Mutating a minibinder against a Penicillium GXWXG domain-containing protein

The target is a GXWXG domain-containing protein from Penicillium.

Target sequence: MTAIDKFFEIANAKGRIDEAAVAEIYDQLDAIPSEGLVGSWKGTSLDTGHPAHERLLEVSWAGKDFHSIDDVDPVIIYDDSGKRVVSEEFGKARIRQVIFRDVATASMVYDKLAIIDSFRRVTDDIVLGAMDSRDLNVHGTYYFYLTRNRD

Starting binder sequence: GLENALTSLEIDVYKEDDGYYAIVELEVHIGIDLDKPPEDYEEQLKNSPKVPFQQLYFAKTEKEIKKKVKEFEENLEEKKKEYIEEWKNR

Predicted structure:
């Protein structure tokens, strides 16, 4: 099975996912050019037991909007009426090429938080993200995926 | 209420070296009051907030991926109810 095949298995899995299995998939996926992240994306959290999973569910995380390389809304949430709104709590971000797990790839760098999210390609419209957090790495690496929103 | 929420179905099927994958999205329009539709209903629908509920599929053959997508479509009303309930409980 390819890494892409394994990704679709974990994305459809019910219950807790083994972080090591996600890391193995992540490491086999291709890097992304920075331009490949530009656009609006729906976010899906992967439950590996990392505390970020429950936190994103609590805030009703909707996704990320990469307006341009230097203009990113890293956390979009749903309000009570279902409207996508920017979460003020997390501030803004930018796209840079960052070496993570030995591969330079398109990454989202938060302006105010000690967090870098580094992305690998599943398809042109699906990307797998890994969170590198100074404060939360003690719990392992948090993984999530983005699917491109339609216009 | 939301039990009568308008939905739209979006399907993308992609071919890769090892087979076919699909993204199936059921978009639930939750910002429109279907109990009292406005005169400009179609225009408001265009701009209504919507929440995409996704199902991802993989299959080795085109026939198999189309069958999985068709099965989702045949269970659409049940899926709509599940996603609306999930939204209510968030």
């Amino acid at each position: 099975m390819t890494a892409i095949d394994k990704f679709f298995e974990i994305a459809n899995a019910k219950g807790r996912i083994d972080e090591a299995a996600v890391a193995e998939i992540y490491d086999q996926l291709d890097a992304i050019p920075s331009e490949g992240l530009v656009g609006s994306w729906k976010g899906t959290s992967l439950d590996t037991g990392h505390p970020a999973h429950e936190r994103l569910l609590e805030v009703s995380w909707a996704g990320k909007d990469f307006h341009s390389i230097d203009d990113v809304d890293p956390v979009i949430i749903y309000d009570d009426s279902g409207k996508r709104v920017v979460s003020e709590e997390f501030g803004k971000a930018r796209i840079r090429q960052v070496i993570f797990r030995d591969v330079a790839t398109a990454s989202m760098v938060y302006d105010k938080l000690a967090i870098i999210d580094s992305f690998r390609r599943v398809t042109d419209d699906i990307v797998l993200g890994a969170m590198d957090s100074r404060d939360l790495n003690v719990h392992g690496t948090y993984y999530f995926y983005l699917t491109r929103n339609r216009d | 209420g939301l039990e009568n929420a308008l939905t739209s179905l979006e399907i993308d099927v992609y071919k890769e070296d090892d087979g076919y994958y699909a993204i199936v999205e059921l978009e639930v329009h939750i910002g429109i009051d279907l109990d009292k539709p406005p005169e400009d209903y179609e225009e408001q629908l265009k701009n209504s907030p919507k929440v995409p509920f996704q199902q991802l599929y993989f299959a080795k053959t085109e026939k198999e991926i189309k069958k999985k997508v068709k099965e989702f479509e045949e269970n659409l009303e049940e899926k709509k109810k599940e996603y609306i309930e999930e939204w209510k409980n968030r």

Every structure and every change in binding described here is a computational prediction, unconfirmed by measurement.

Binder K46, in the first helix, has no lasting contact with the target. Is K46E enhancing, neutral or detrimental for affinity?

Prediction: Enhancing. E46 makes no lasting contact either, so the contacts do not explain the gain. This variant becomes the running best.

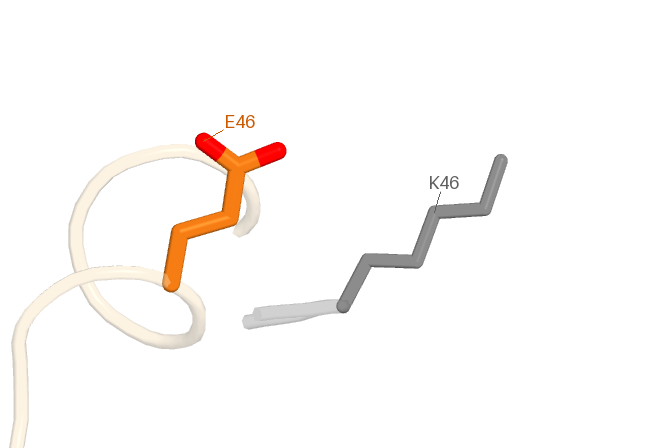
K46E, with the old binder overlaid on the new pose and no target residue near enough to draw; close-ups show old side chains in gray, new ones in orange and target residues in blue. Throughout, dashed lines are the polar contacts of just the one model drawn; the discussion ignores those that don't recur across predictions.

The binder's last residue, R90, only grazes target S60. Were the binder to carry R90T, how would it fare against the running best?

Prediction: Likely worse. The variant cannot be placed on the target with confidence, which so light a contact hardly explains. R90 stays.

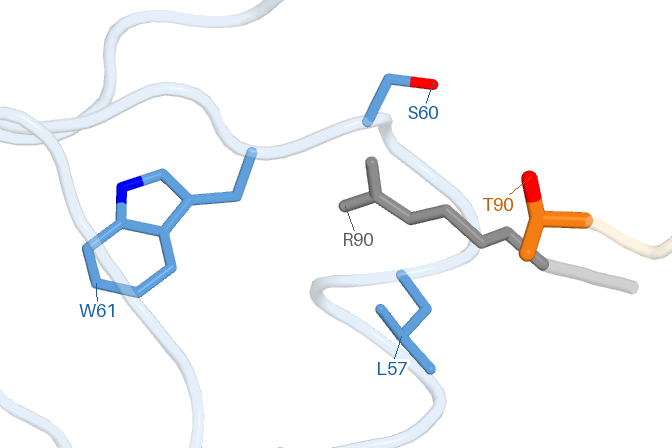
R90T, with target L57, S60 and W61.

Binder E16, in the first strand, forms a salt bridge with target R121 and rests against T123. Does E16K push affinity up or down?

Prediction: Down. No reliable binding pose emerges. Lysine probably turns the attraction to R121 into repulsion, and E16 is kept.

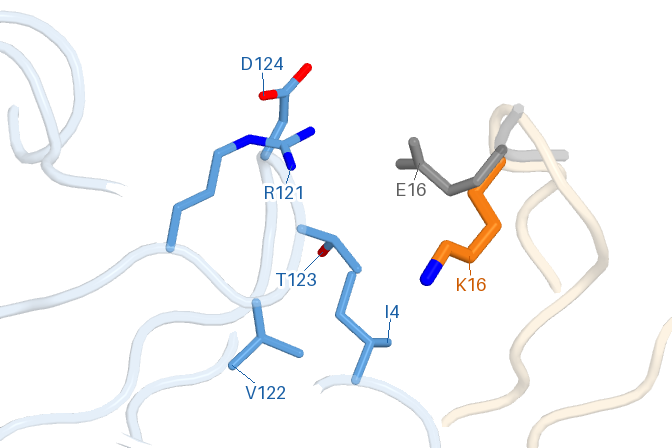
E16K, with target R121, T123 and D124.

Binder E82 sits in the second helix without a persistent target contact. How would you classify the effect of E82N on affinity?

Prediction: Detrimental. N82 has no persistent contact either. Asparagine suits helices less well than glutamate, so the cost may lie within the binder. The mutation is dropped.

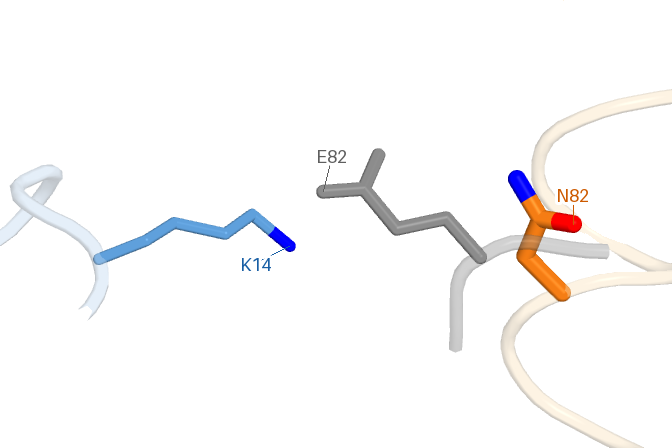
E82N, with target K14.

Binder E25, in the second strand, lies against target R150 and forms a salt bridge with it. How would a binder with E25S compare with the running best?

Prediction: Likely worse. S25 merely brushes target K42, and binder Y21 loses its hold on target I126 and its hydrogen bond to T123. Serine cannot pair with a positive charge as an acid does, which probably accounts for the loss. E25 stays.

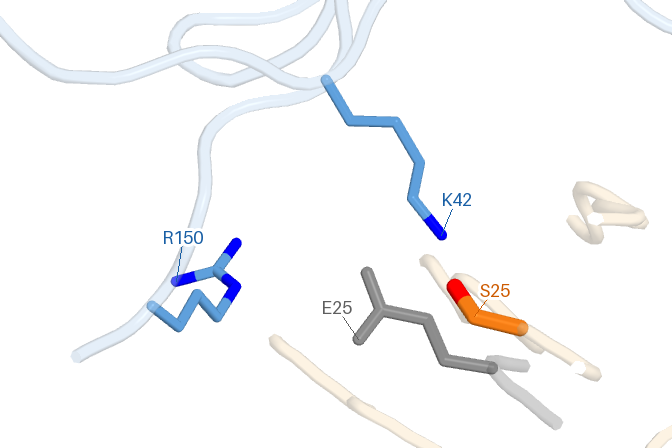
E25S, with target K42 and R150.

Back at binder E82, which has no regular partner on the target, which way does E82Q move affinity?

Prediction: Neither way, it seems. Q82 just reaches target K14. Glutamine keeps glutamate's length and suits a helix, so taken with E82N this suggests that shape or helix preference matters more here than charge. The running best is unchanged.

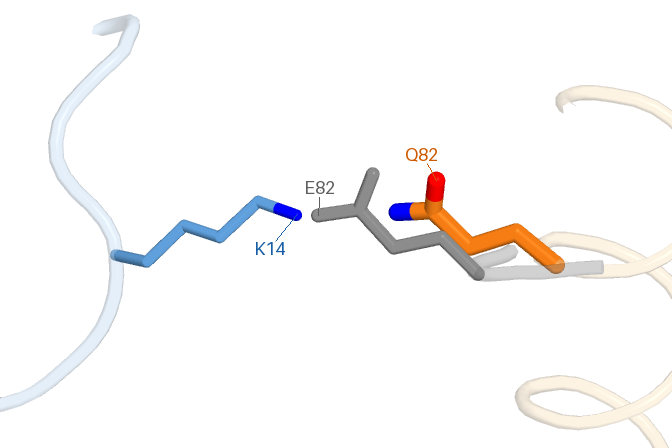
E82Q, with target K14.

Binder L56, in the third strand, nestles against target F8 and Y145, while its backbone hydrogen-bonds to N12. Would you call L56F enhancing, neutral or detrimental?

Prediction: Detrimental. The complex no longer has a trustworthy pose. Both side chains are hydrophobic, but a rigid ring may be too bulky for the space between the target's aromatics. Leucine is retained.

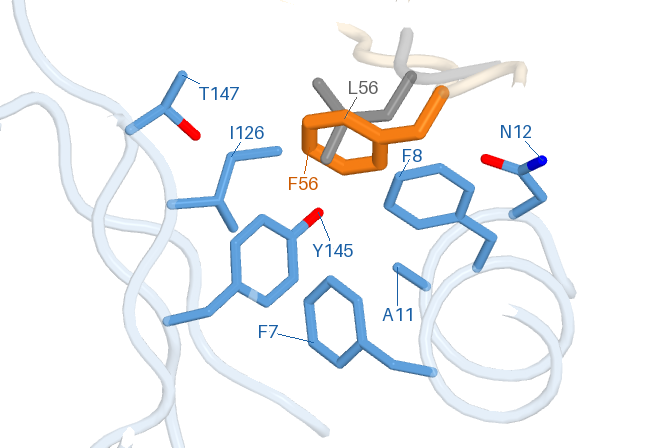
L56F, with target F7, F8, A11, N12 and Y145.

Binder E27, in the second strand, has no lasting target contact. In the third strand, Q55 grazes target N12, and F58 lies against target D5 and F8. With E27Y, Q55F and F58K together, how would the binder fare?

Prediction: Likely better than the running best. K58 keeps both neighbors and adds a salt bridge to D5, while Y27 and F55 lightly touch target Y78 and N12, respectively. The pose shifts: binder E10 pairs with target K42, and binder Y14 meets target D125 and R150, though binder Y21 and Q54 give up some contacts.

Lysine plausibly suits a spot between an aromatic ring and an acid, offering a hydrocarbon stem and a charged tip. Still, no one mutation can be credited, and all three are carried forward.

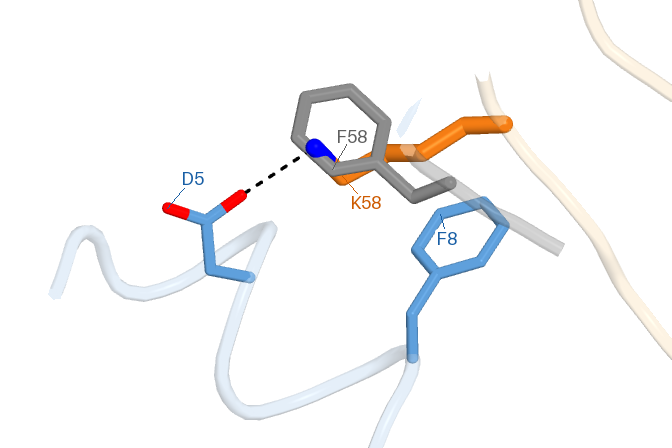
F58K, with target D5 and F8.

Binder V24, in the second strand, makes no sustained contact with the target. Does V24L raise or lower affinity?

Prediction: It lowers it sharply. L24 makes no sustained contact either, yet binder D12 loses its packing against target R150, and binder E16 its hydrogen bonds to target T123 and the D124 backbone. Leucine is larger and less suited to strands, so it may distort the sheet that presents those residues. V24 stays.

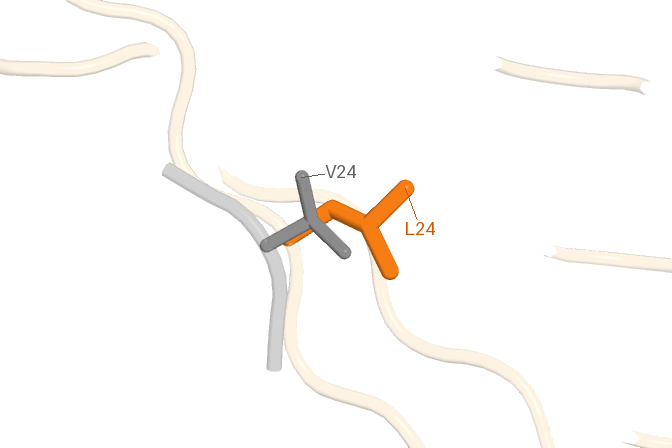
V24L, with no target residue near enough to draw.

In the running best, binder E25 now lies against target K42 and forms a salt bridge with it. Is E25D enhancing, neutral or detrimental?

Prediction: Strongly enhancing. D25 keeps both interactions with K42. Binder L56 additionally reaches target A11, and binder K58 reaches target I4, although binder E16 loses a hydrogen bond to the target's D125 backbone. Unlike serine, aspartate preserves the charge, and its shorter side chain may let the sheet settle closer. This variant becomes the running best.

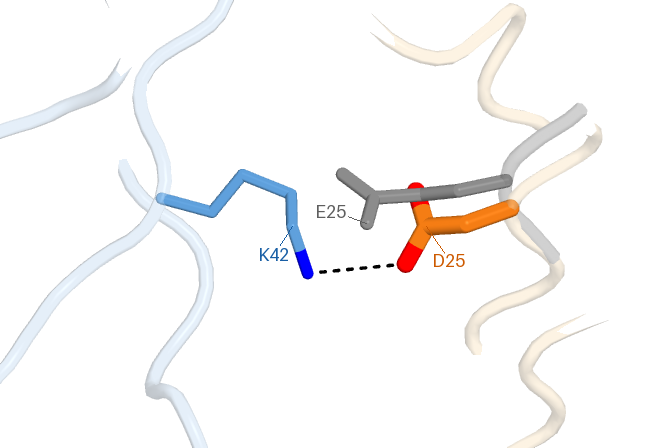
E25D, with target K42.

Binder P52, in the loop before the third strand, rests against target Y78. Were it mutated, as P52L, how would the binder compare?

Prediction: Likely worse. L52 leans on target K42 instead, and binder K50 loses contact with target S60 and D80. Despite new contacts elsewhere, the loop probably misses proline's rigidity and its fit against the tyrosine ring. P52 is kept.

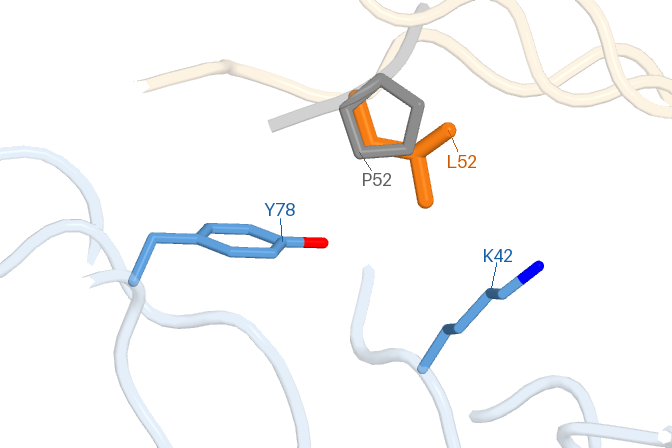
P52L, with target K42 and Y78.

Binder Y27 lightly touches target K42 and Y78. In your view, does Y27D send affinity up or down?

Prediction: Far down. D27 only skims K42, binder E10 loses its salt bridge to that lysine, and binder E16 loses hydrogen bonds to target T123 and D124. Aspartate is a poor strand former and may crowd negative charge beside binder D25. Y27 stays.

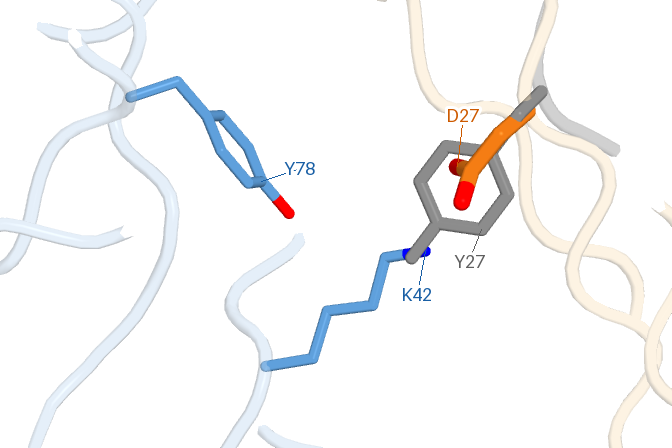
Y27D, with target K42 and Y78.

Binder Q54 hydrogen-bonds to target T44, Y145 and T147, and through its backbone to K14. Binder K58 lies against target I4, D5 and F8, with a salt bridge to D5, while binder R90 grazes target L57. How would you classify Q54F, K58Y and R90K together?

Prediction: Strongly detrimental. No dependable pose is found. Phenylalanine cannot make glutamine's side-chain hydrogen bonds, and tyrosine cannot form the salt bridge. Either could matter, but the blame cannot be divided among the three mutations, and none is kept.

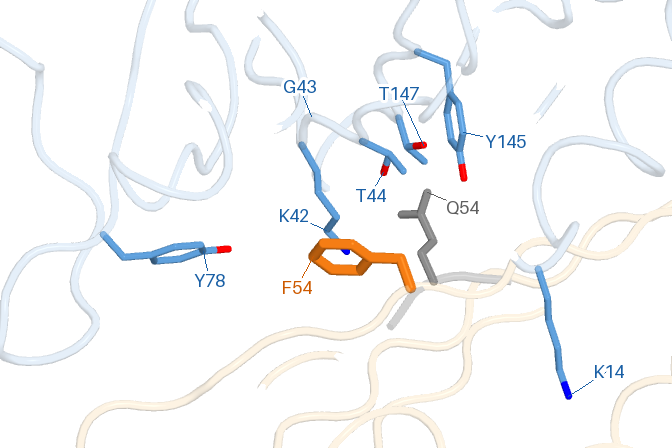
Q54F, with target K14, T44, Y145 and T147.

Binder E10, in the first strand, forms a salt bridge with target K42. How would E10K fare against the running best?

Prediction: Likely on par. K10 sits near the like charge of K42 but finds a salt bridge with target D151, while binder D12 loses its bridge to target R150. The new pairing may offset the losses. The running best keeps E10.

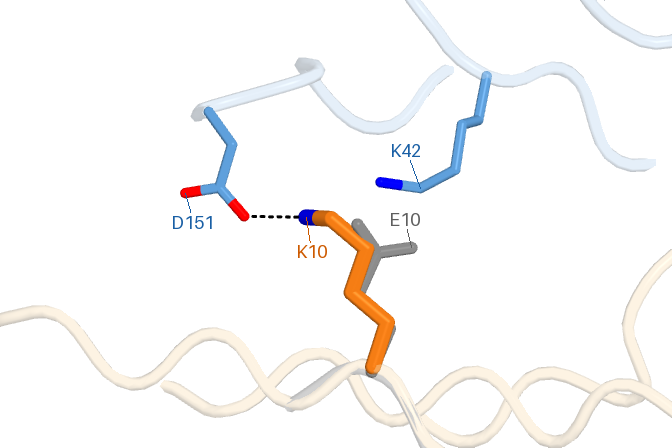
E10K, with target K42 and D151.

Binder E46 now sits close to target D80, another acid. Does E46I move affinity up or down?

Prediction: Down. I46 rests against D80, and binder K50 loses touch with target S60. Removing a like-charge pairing might seem helpful, but a hydrophobic group is a poor partner for aspartate. Glutamate is favored over both lysine and isoleucine here, for reasons the contacts leave unclear, and it stays.

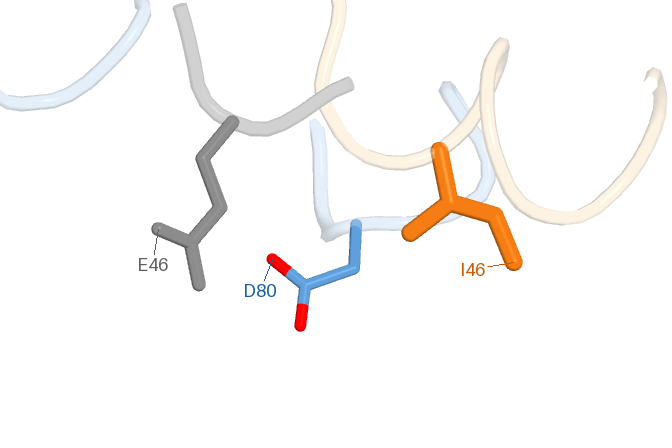
E46I, with the old binder overlaid on the new pose and target D80 drawn.

Binder F55 now lies against target N12 and K14. Is the effect of F55S enhancing, neutral or detrimental?

Prediction: Detrimental. S55 only brushes N12. Binder D12 also loses its salt bridge to target R150, and binder K58 its packing against target D5. Serine is probably too small to cover the surface that the ring does, so F55 is retained.

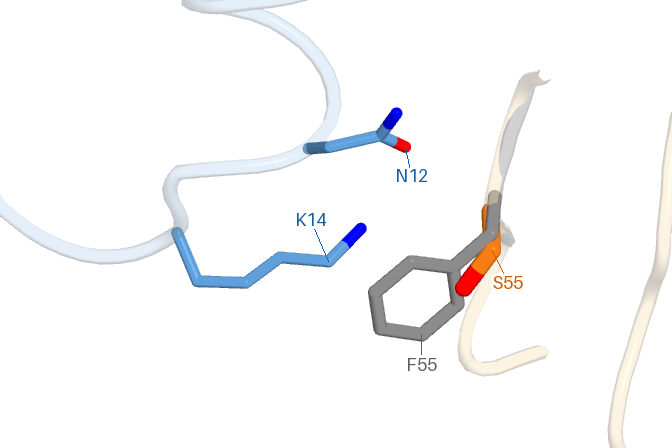
F55S, with target N12 and K14.

Binder P52 still rests against target Y78. Were the binder to carry P52R, how would it do?

Prediction: Likely worse than the running best. R52 hydrogen-bonds to target T44 and the G43 backbone, but binder K50 pulls away from target S60 and D80, and binder V51 from S60. As with leucine, losing proline seems to unseat the loop, and the new bonds do not compensate. The mutation is dropped.

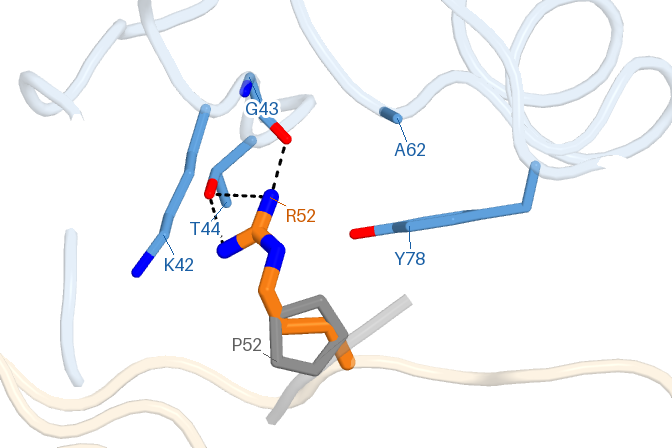
P52R, with target G43, T44 and Y78.

The best design overall carries E25D, E27Y, K46E, Q55F and F58K. It is predicted to bind far better than the starting binder, and its interface is modelled with confidence.

Final binder sequence: GLENALTSLEIDVYKEDDGYYAIVDLYVHIGIDLDKPPEDYEEQLENSPKVPFQFLYKAKTEKEIKKKVKEFEENLEEKKKEYIEEWKNR

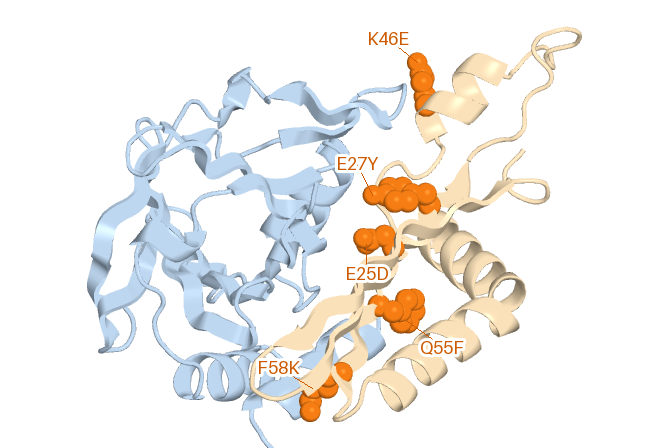
The whole final complex, with the target in pale blue, the binder in pale orange and the side chains that differ from the start as orange spheres.

For this target, the predictions favor a binder whose third strand combines hydrophobic packing with hydrogen bonds. Leucine at binder position 56 fits among target F7, F8, A11 and Y145, and a large side chain at 55 covers target N12 and K14. Glutamine at 54 bonds to target T44, Y145 and T147, and lysine at 58 spans target I4, D5 and F8, though neither position is tested alone.

On the other strands, the predictions favor acids facing the target's positive charges: glutamate at binder 16 for target R121 and, especially, a short aspartate at 25 for target K42. Binder D12 pairs with target R150, and binder Y21 lies against target F8 and T123, but both go untested. Proline at binder 52 appears to hold the loop against target Y78. Binder V24, Y27, E46 and R90 are worth keeping despite little direct contact, while position 10 tolerates lysine and 82 tolerates glutamine.

The predictions argue against a bulky ring at binder 56, a positive charge at 16, serine at 25 or 55, and leucine or arginine at 52. They also disfavor residues that may strain the binder's own fold, such as leucine at 24, aspartate at 27 and asparagine at 82.